The target is a bacterial FMN-binding protein.

Target sequence: MASARHLWVPIAAACAPAPAHATQYLTVEQASRLLFPDAETFVAAPIGAQRAWAAMRGGVALGHVLVDEVIGKHELITYAVGIRADGSIRGVEILDYRETRGGEVRDPRWRAQFVGKKNGDPLRLEDDIQNISGATLSCRHVTEGVKRLLALHASSTGKR

Starting minibinder sequence: QPPPDFTDEEQMALMEEFQRENAAEIEREARRNPSPDAFHRVYARKFFPRFLEYLHRKDRERQ

A model of the two together, with the target as the first chain:
Amino acid sequence: MASARHLWVPIAAACAPAPAHATQYLTVEQASRLLFPDAETFVAAPIGAQRAWAAMRGGVALGHVLVDEVIGKHELITYAVGIRADGSIRGVEILDYRETRGGEVRDPRWRAQFVGKKNGDPLRLEDDIQNISGATLSCRHVTEGVKRLLALHASSTGKR
Amino acid sequence: QPPPDFTDEEQMALMEEFQRENAAEIEREARRNPSPDAFHRVYARKFFPRFLEYLHRKDRERQ
Repeated sequence: MASARHLWVPIAAACAPAPAHATQYLTVEQASRLLFPDAETFVAAPIGAQRAWAAMRGGVALGHVLVDEVIGKHELITYAVGIRADGSIRGVEILDYRETRGGEVRDPRWRAQFVGKKNGDPLRLEDDIQNISGATLSCRHVTEGVKRLLALHASSTGKR
Repeated sequence: QPPPDFTDEEQMALMEEFQRENAAEIEREARRNPSPDAFHRVYARKFFPRFLEYLHRKDRERQ
């Protein structure tokens, strides 16, 4: 059902405020580009039911983007983890965060702590990941989710 | 209605309590979903809403 609505004719839409769908900060495509800026394409590469894409350049996988949800304090948090071909974390992006508190997990400085982590690292608050006061539940659950995705990726890419 | 205003520490303790009270059902679901990735999604879908109801009940009890 293609339509001329894709034209940029911003008459009424530019004058009216858009409905607040603003709980989503990044799409999967946007997060993927941030995680692997040098990738030419992203190819669906699910691991069972886990949503994942291979980040490709020159016929070689740079790594994978895995997208998942964890519980927050009162809502779910949607996040993405980029894992390099060597099994190390490239980055973590927050795609959807619906709570008024604990949003500090979106701070790139906090998320940078995951860069370089591998399966087998502690990945635990107050150990190798510093907490953010007032955001402990969100920090804990995102950290646990990242640890889980690392283990999943490791098991899917090796003989075990 | 606004969500209960437990501190993060209080809420973590309440989650442990909730999990202890529901241990048999949680363990049964874990056995049905032996992959940790599958189980955490079942937990988020099935148990997290019930935990939120539990929080509201505990909030009323302390008032």

All structures and binding effects described here are computational predictions, and none has been measured.

## Variant 1: H56A

In the presence of H56A, predicted binding to the target is enhanced over that of the starting design. Position 56 lies in the binder's second helix, where neither histidine nor alanine keeps a steady contact with the target, so the contacts do not explain the gain. The variant becomes the reference, the best design so far and the one to which subsequent mutations are applied.

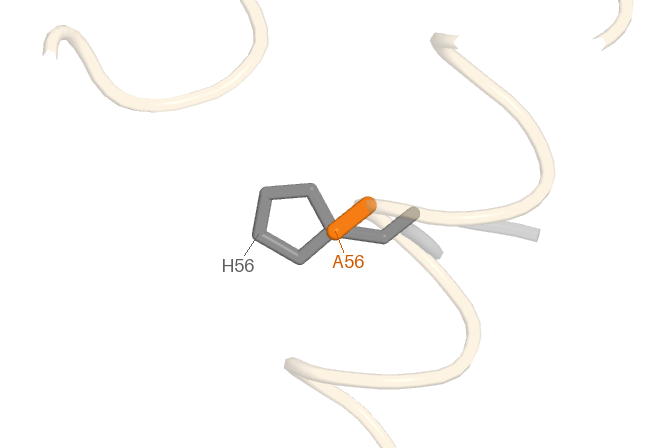
H56A, with the old side chain in gray and the new one in orange; target residues, blue in the close-ups, are too distant to appear here. Throughout, dashed lines are the polar contacts of just the one model drawn; some don't hold up in repeat predictions, and the text doesn't count them.

## Variant 2: R41L and F48V

The R41L/F48V variant, set against the reference, is predicted to be a far weaker binder. Both positions belong to helix 2. Arg41 only grazes target Ala49, Gln50 and Asp68, whereas Phe48 rests against target Ile71, His74, Glu75 and Leu76. The variant cannot be placed reliably on the target. Valine may be too small to cover the surface beneath the ring, although the two mutations are not separated here.

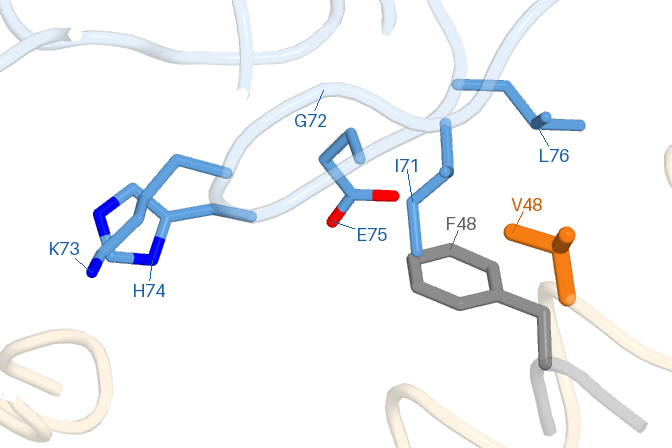
F48V beside target residues Ile71 to Leu76.

## Variant 3: H40N

The computed outcome of H40N for engagement of the target is a loss. His40, in binder helix 2, hydrogen-bonds to and lies against target Asp68 and Arg148, and also bonds to the backbone of Glu69. Asparagine preserves the interactions with Glu69 and Arg148 but gives up those with Asp68, a plausible cost of the smaller side chain.

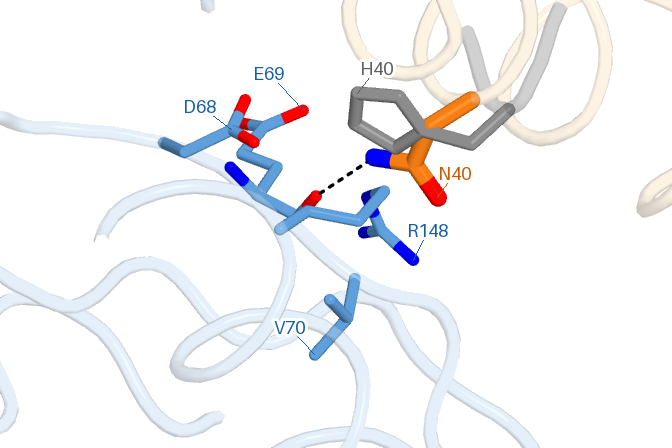
H40N with target Asp68, Glu69, Val70 and Arg148.

## Variant 4: P3S and Q11Y

With P3S and Q11Y present, modelled binding appears greatly diminished. Pro3, in the binder's N-terminal loop, leans on target His74. Gln11, in helix 1, hydrogen-bonds to the backbone of target Lys73 and fits against Lys73 and Leu137. No dependable complex emerges for the variant. A bulky tyrosine is unlikely to reproduce the hydrogen-bond geometry of the amide, and serine may loosen the loop; either could be responsible.

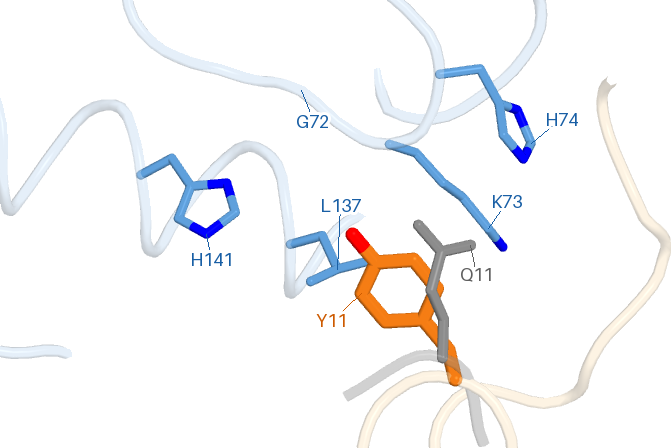
Q11Y, superimposed on the earlier design's pose, near target Lys73, His74 and Leu137.

## Variant 5: A44F

Compared with the reference, the A44F variant is expected to bind much more weakly. Ala44 of binder helix 2 makes only marginal contact with target Ile71 and Leu76. Such hydrophobic neighbours could in principle welcome a larger nonpolar group, yet with phenylalanine the binding mode becomes uncertain. The gap is probably too narrow for a rigid ring.

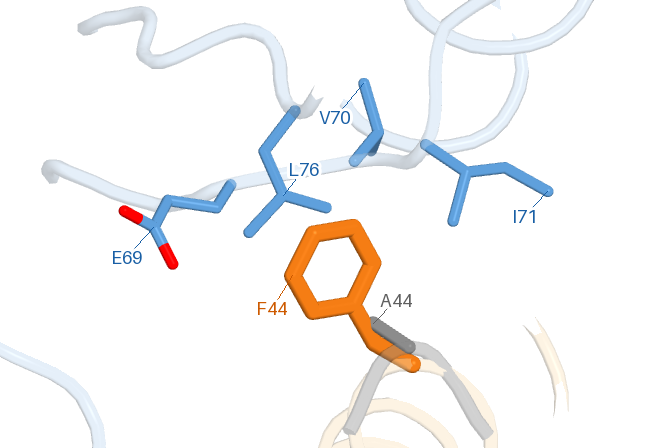
A44F, overlaid on the earlier design's pose, with target Glu69, Val70, Ile71 and Leu76.

## Variant 6: D8L and D37L

The predicted outcome of D8L with D37L is a large loss of engagement. Asp8, in binder helix 1, forms a salt bridge with target Lys73 and nestles against Thr136 and Leu137, hydrogen-bonding to their backbone. Asp37, in helix 2, contacts target Leu152. The variant has no well-defined placement. Leucine can make none of the polar interactions of Asp8, which suggests a cause, but the pair does not reveal the effect of either mutation alone.

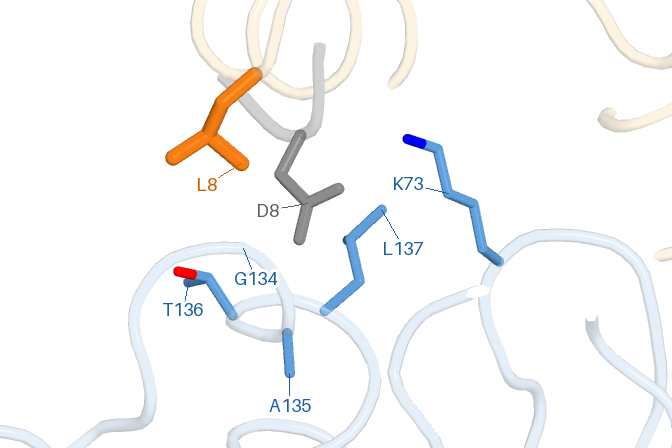
D8L, laid onto the earlier design's pose, with target Lys73 and Gly134 to Leu137.

## Variant 7: H40N and Y43F

In the presence of H40N and Y43F, both in helix 2, computed binding appears enhanced. Asn40 again keeps the contacts with target Glu69 and Arg148 and loses Asp68, while residue 43 only brushes target Ile71 as either tyrosine or phenylalanine. Elsewhere, binder Pro4 gains a backbone hydrogen bond to target His74, and binder Arg41 settles against target Ala49.

Because H40N alone is unfavorable on the same reference, the benefit can be traced to Y43F, at least alongside Asn40. Removing the hydroxyl may let the binder seat itself differently, since the direct contact at position 43 offers no explanation. Both mutations enter the reference.

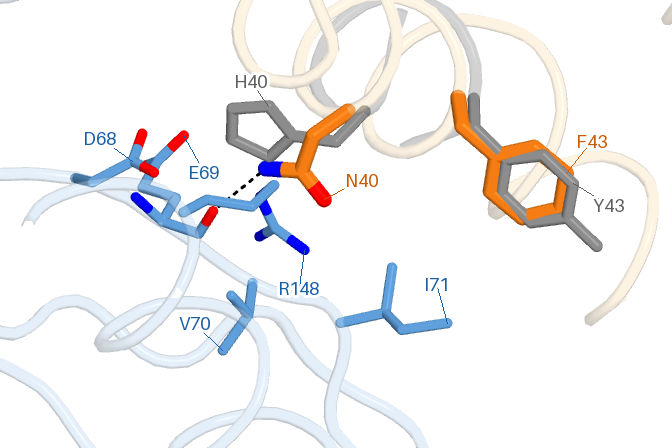
H40N and Y43F with target Asp68 to Ile71 and Arg148.

## Variant 8: D5E

The D5E variant, set against the new reference, is a far weaker binder in the prediction. Asp5, in the N-terminal loop, has no persistent target contact in that reference, and the longer glutamate reaches target Arg101 to form a salt bridge. The contacts therefore fail to account for the loss, and an added charge pair is evidently no guarantee of improvement.

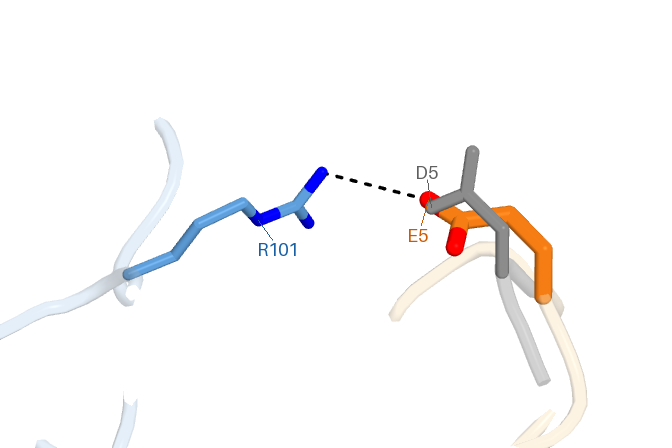
D5E and target Arg101.

## Variant 9: M12D

For modelled engagement of the target, the outcome of M12D is a severe loss. Met12, in binder helix 1, lies against target Leu137 and Arg140, whereas the aspartate variant finds no reliable position. Despite the nearby arginine, this site seems to call for a long nonpolar side chain, and a short carboxylate would be costly to desolvate beside a leucine.

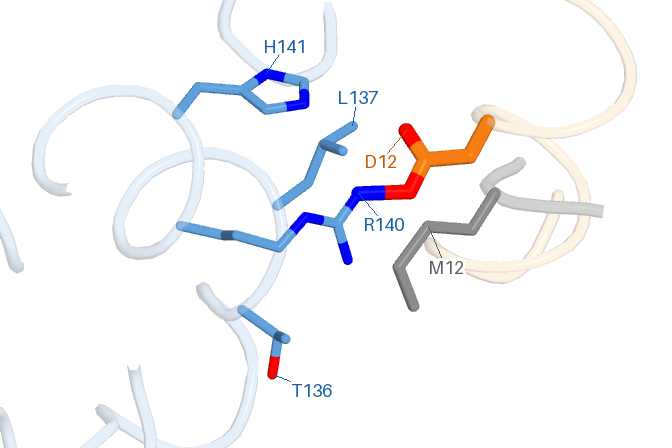
M12D with target Thr136, Leu137, Arg140 and His141.

## Variant 10: P36Y

With P36Y, predicted binding appears sharply diminished. Pro36 sits early in binder helix 2 and presses against target Arg148; with tyrosine there, the complex is no longer modelled with confidence. The larger ring may crowd the arginine, or the helix may depend on the restricted backbone of proline to begin in a suitable orientation.

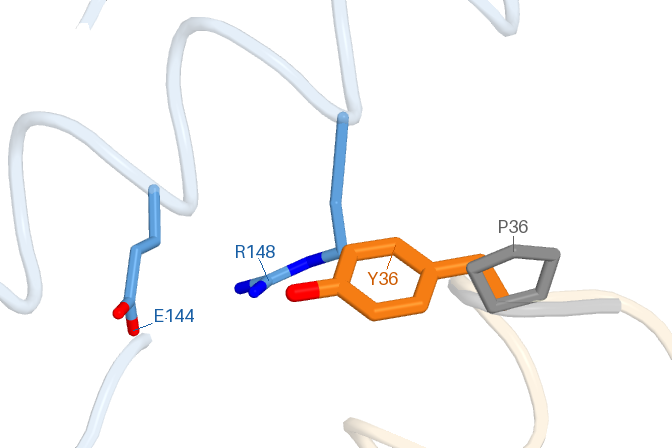
P36Y, superimposed on the earlier design's pose, with target Glu144 and Arg148.

## Variant 11: Q11D and F48Y

Relative to the reference, the Q11D/F48Y variant is computed to bind far more weakly. No trustworthy arrangement replaces the contacts of binder Gln11 with target Lys73 and Leu137, or those of binder Phe48 with target Ile71 and His74 to Leu76. Aspartate may be too short to reach the Lys73 backbone, and tyrosine may bury a hydroxyl without a partner. Their individual contributions remain unresolved.

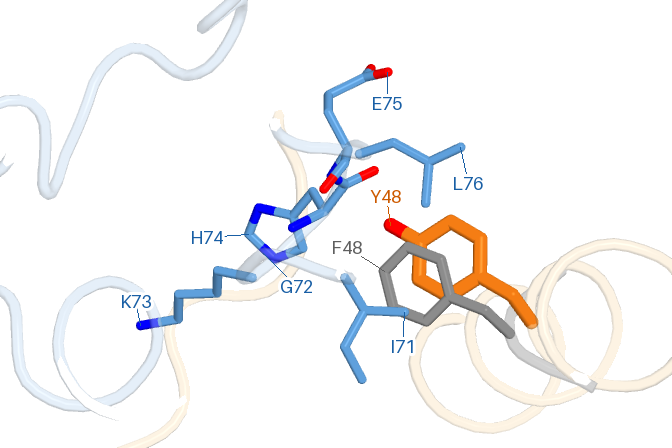
F48Y, overlaid on the earlier design's pose, with target Ile71 to Leu76.

## Variant 12: F48R

The expected outcome of F48R for target engagement is a large loss. Here the phenyl ring that covers target Ile71, His74, Glu75 and Leu76 is replaced on its own, and that suffices to leave the binder without a credible pose. A flexible, charged arginine is presumably a poor substitute for a flat nonpolar face, even with Glu75 close by.

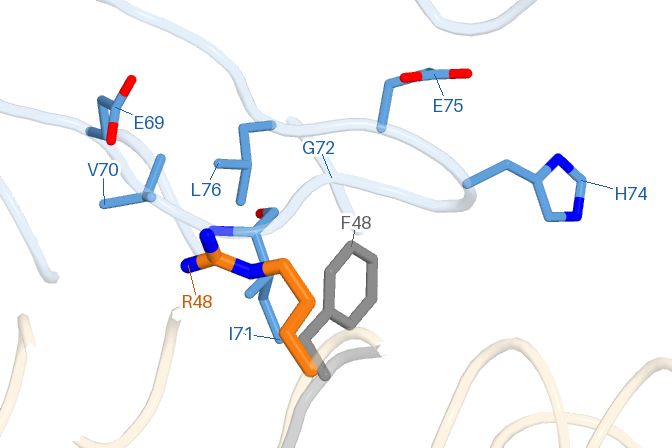
F48R among target Glu69, Ile71, His74, Glu75 and Leu76.

## Variant 13: D8T

In the presence of D8T, binding appears strongly diminished in the model. Threonine is small and polar, but it lacks the charge that pairs binder Asp8 with target Lys73, and its hydroxyl is unlikely to replace the hydrogen bonds to the Thr136 and Leu137 backbone. The variant's position on the target is uncertain. As with the earlier leucine-containing variant, the result is consistent with a need for the carboxylate.

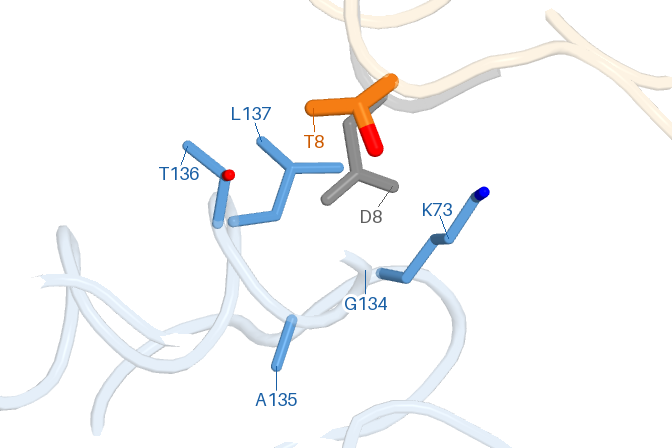
D8T, laid onto the earlier design's pose, with target Lys73, Thr136 and Leu137.

## Variant 14: A44L

The A44L variant is predicted to be a weaker binder than the reference. Where alanine scarcely reaches target Ile71 and Leu76, leucine packs against both and against Glu69, but binder Phe48 loses its contact with target Glu75. Taken with A44F, this suggests that bulk at position 44 disturbs the seating of helix 2, with flexible leucine less disruptive than phenylalanine.

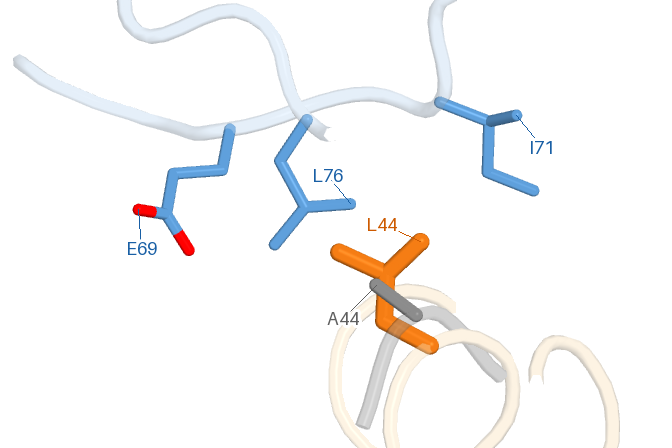
A44L with target Glu69, Ile71 and Leu76.

## Variant 15: D37V

The computed outcome of D37V for engagement of the target is a large improvement. Binder Asp37 touches target Leu152 but holds its negative charge close to that of target Asp68. Valine packs against both Leu152 and Arg148, and binder Arg41 trades its contact with target Ala49 for a salt bridge to Asp68. Relief of repulsion, better nonpolar packing and the new charge pair probably act together. D37V is carried into the reference.

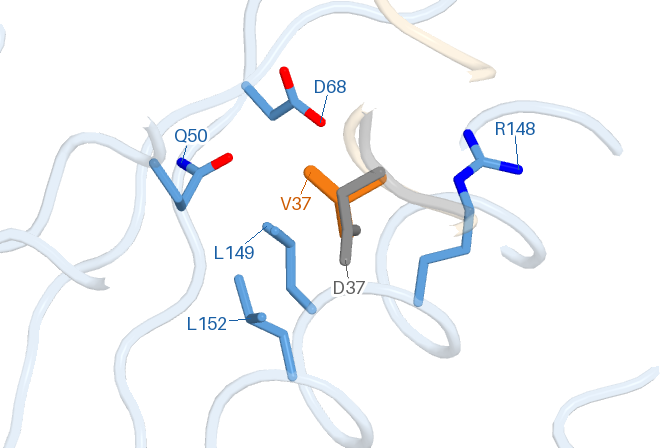
D37V with target Gln50, Asp68, Arg148, Leu149 and Leu152.

## Variant 16: V37E

With V37E in place, predicted binding appears diminished. Glutamate retains the contact with target Leu152 but loses Arg148, and the salt bridge between binder Arg41 and target Asp68 disappears. Restoring an acid thus undoes the contacts gained with valine, supporting the inference that negative charge is unwelcome beside Asp68.

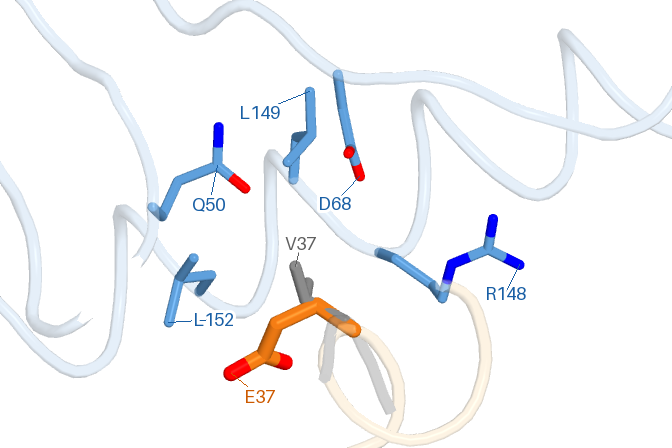
V37E with target Asp68, Arg148 and Leu152.

## Variant 17: L52D

Set against the reference, the L52D variant is modelled as a much weaker binder. Leu52 lies one turn beyond Phe48 in helix 2, and both rest on target His74. With aspartate, no convincing complex is obtained. The histidine seems to serve as a packing surface here, and aspartate may also weaken the helix itself.

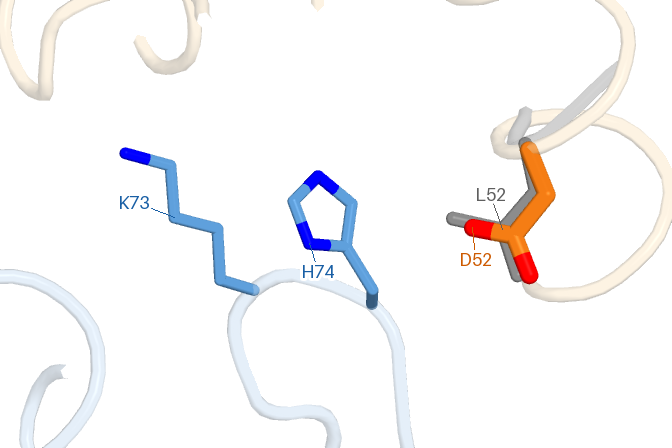
L52D, superimposed on the earlier design's pose, with target Lys73 and His74.

## Variant 18: P4D and F48R

The outcome of P4D with F48R is a large predicted loss of engagement. In the reference, loop residue Pro4 makes a backbone hydrogen bond to target His74, on which Phe48 also lies; the variant cannot be positioned with any assurance. Since F48R alone is strongly unfavorable in an earlier reference, it may account for this result, and little can be concluded about P4D.

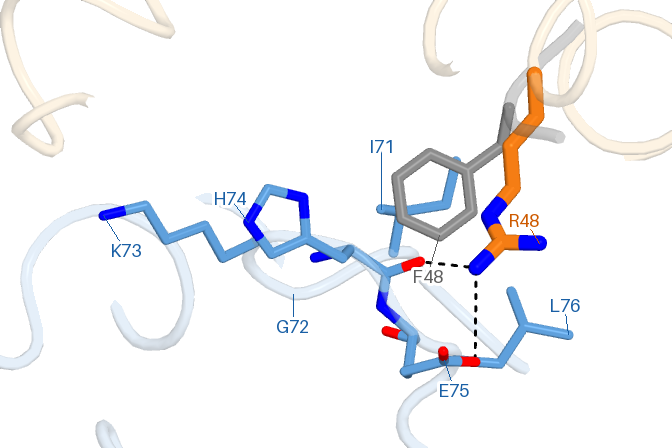
F48R with target residues Ile71 to Leu76.

## Variant 19: R45L

In the presence of R45L, computed binding appears essentially unaffected. Arg45, in binder helix 2, forms a salt bridge with target Glu69, while leucine makes no lasting contact. The bridge seems to contribute little net benefit, as is common when water competes for the charges. The reference retains Arg45.

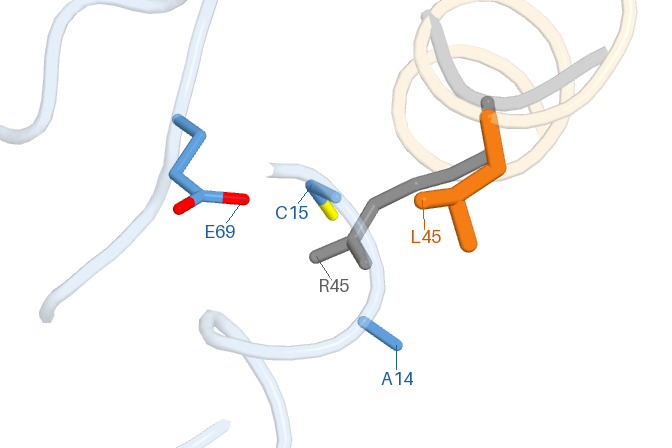
R45L with target Ala14, Cys15 and Glu69.

## The resulting design and the target's preferences

The best design overall carries D37V, H40N, Y43F and H56A. It is predicted to bind far better than the starting design, with a confidently modelled interface.

Final sequence: QPPPDFTDEEQMALMEEFQRENAAEIEREARRNPSPVAFNRVFARKFFPRFLEYLARKDRERQ

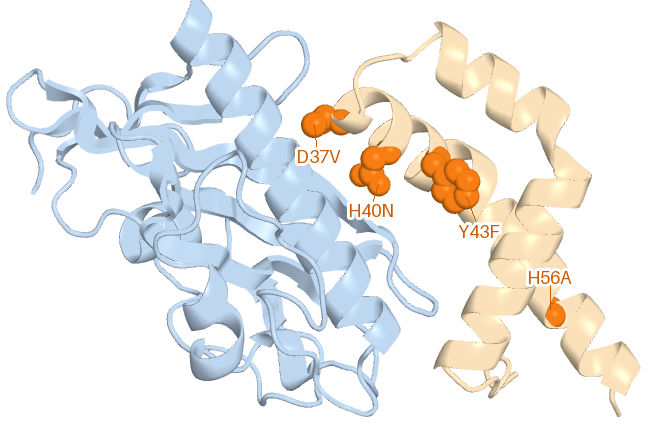
The final complex, with the target in pale blue, the binder in pale orange and the side chains that differ from the start as orange spheres.

The predictions favor a binder that engages the target segment from Ile71 to Leu76 with both helices and its N-terminal loop. That loop supplies Pro3 packing and backbone hydrogen bonds from Pro4 and Phe6. Its Asp5, which reaches target Arg101 in the final model, is preferred to glutamate. Helix 1 appears to need a carboxylate at position 8 for target Lys73 and the Thr136 and Leu137 backbone, and a nonpolar side chain at 12. The Gln11 amide also seems worth keeping, though it is changed only in double mutants.

In helix 2, the predictions favor proline at 36 and a compact nonpolar residue at 37, facing target Arg148 and Leu152, with Arg41 free to pair with target Asp68. Asn40 is favored in combination with Phe43, but not alone. Position 44 is best kept small, with phenylalanine at 48 and leucine at 52 covering target His74, whereas the Arg45 salt bridge appears dispensable. The changes to avoid are acids at 12, 37 or 52, arginine at 48, added bulk at 36 or 44, and removal of the Asp8 carboxylate.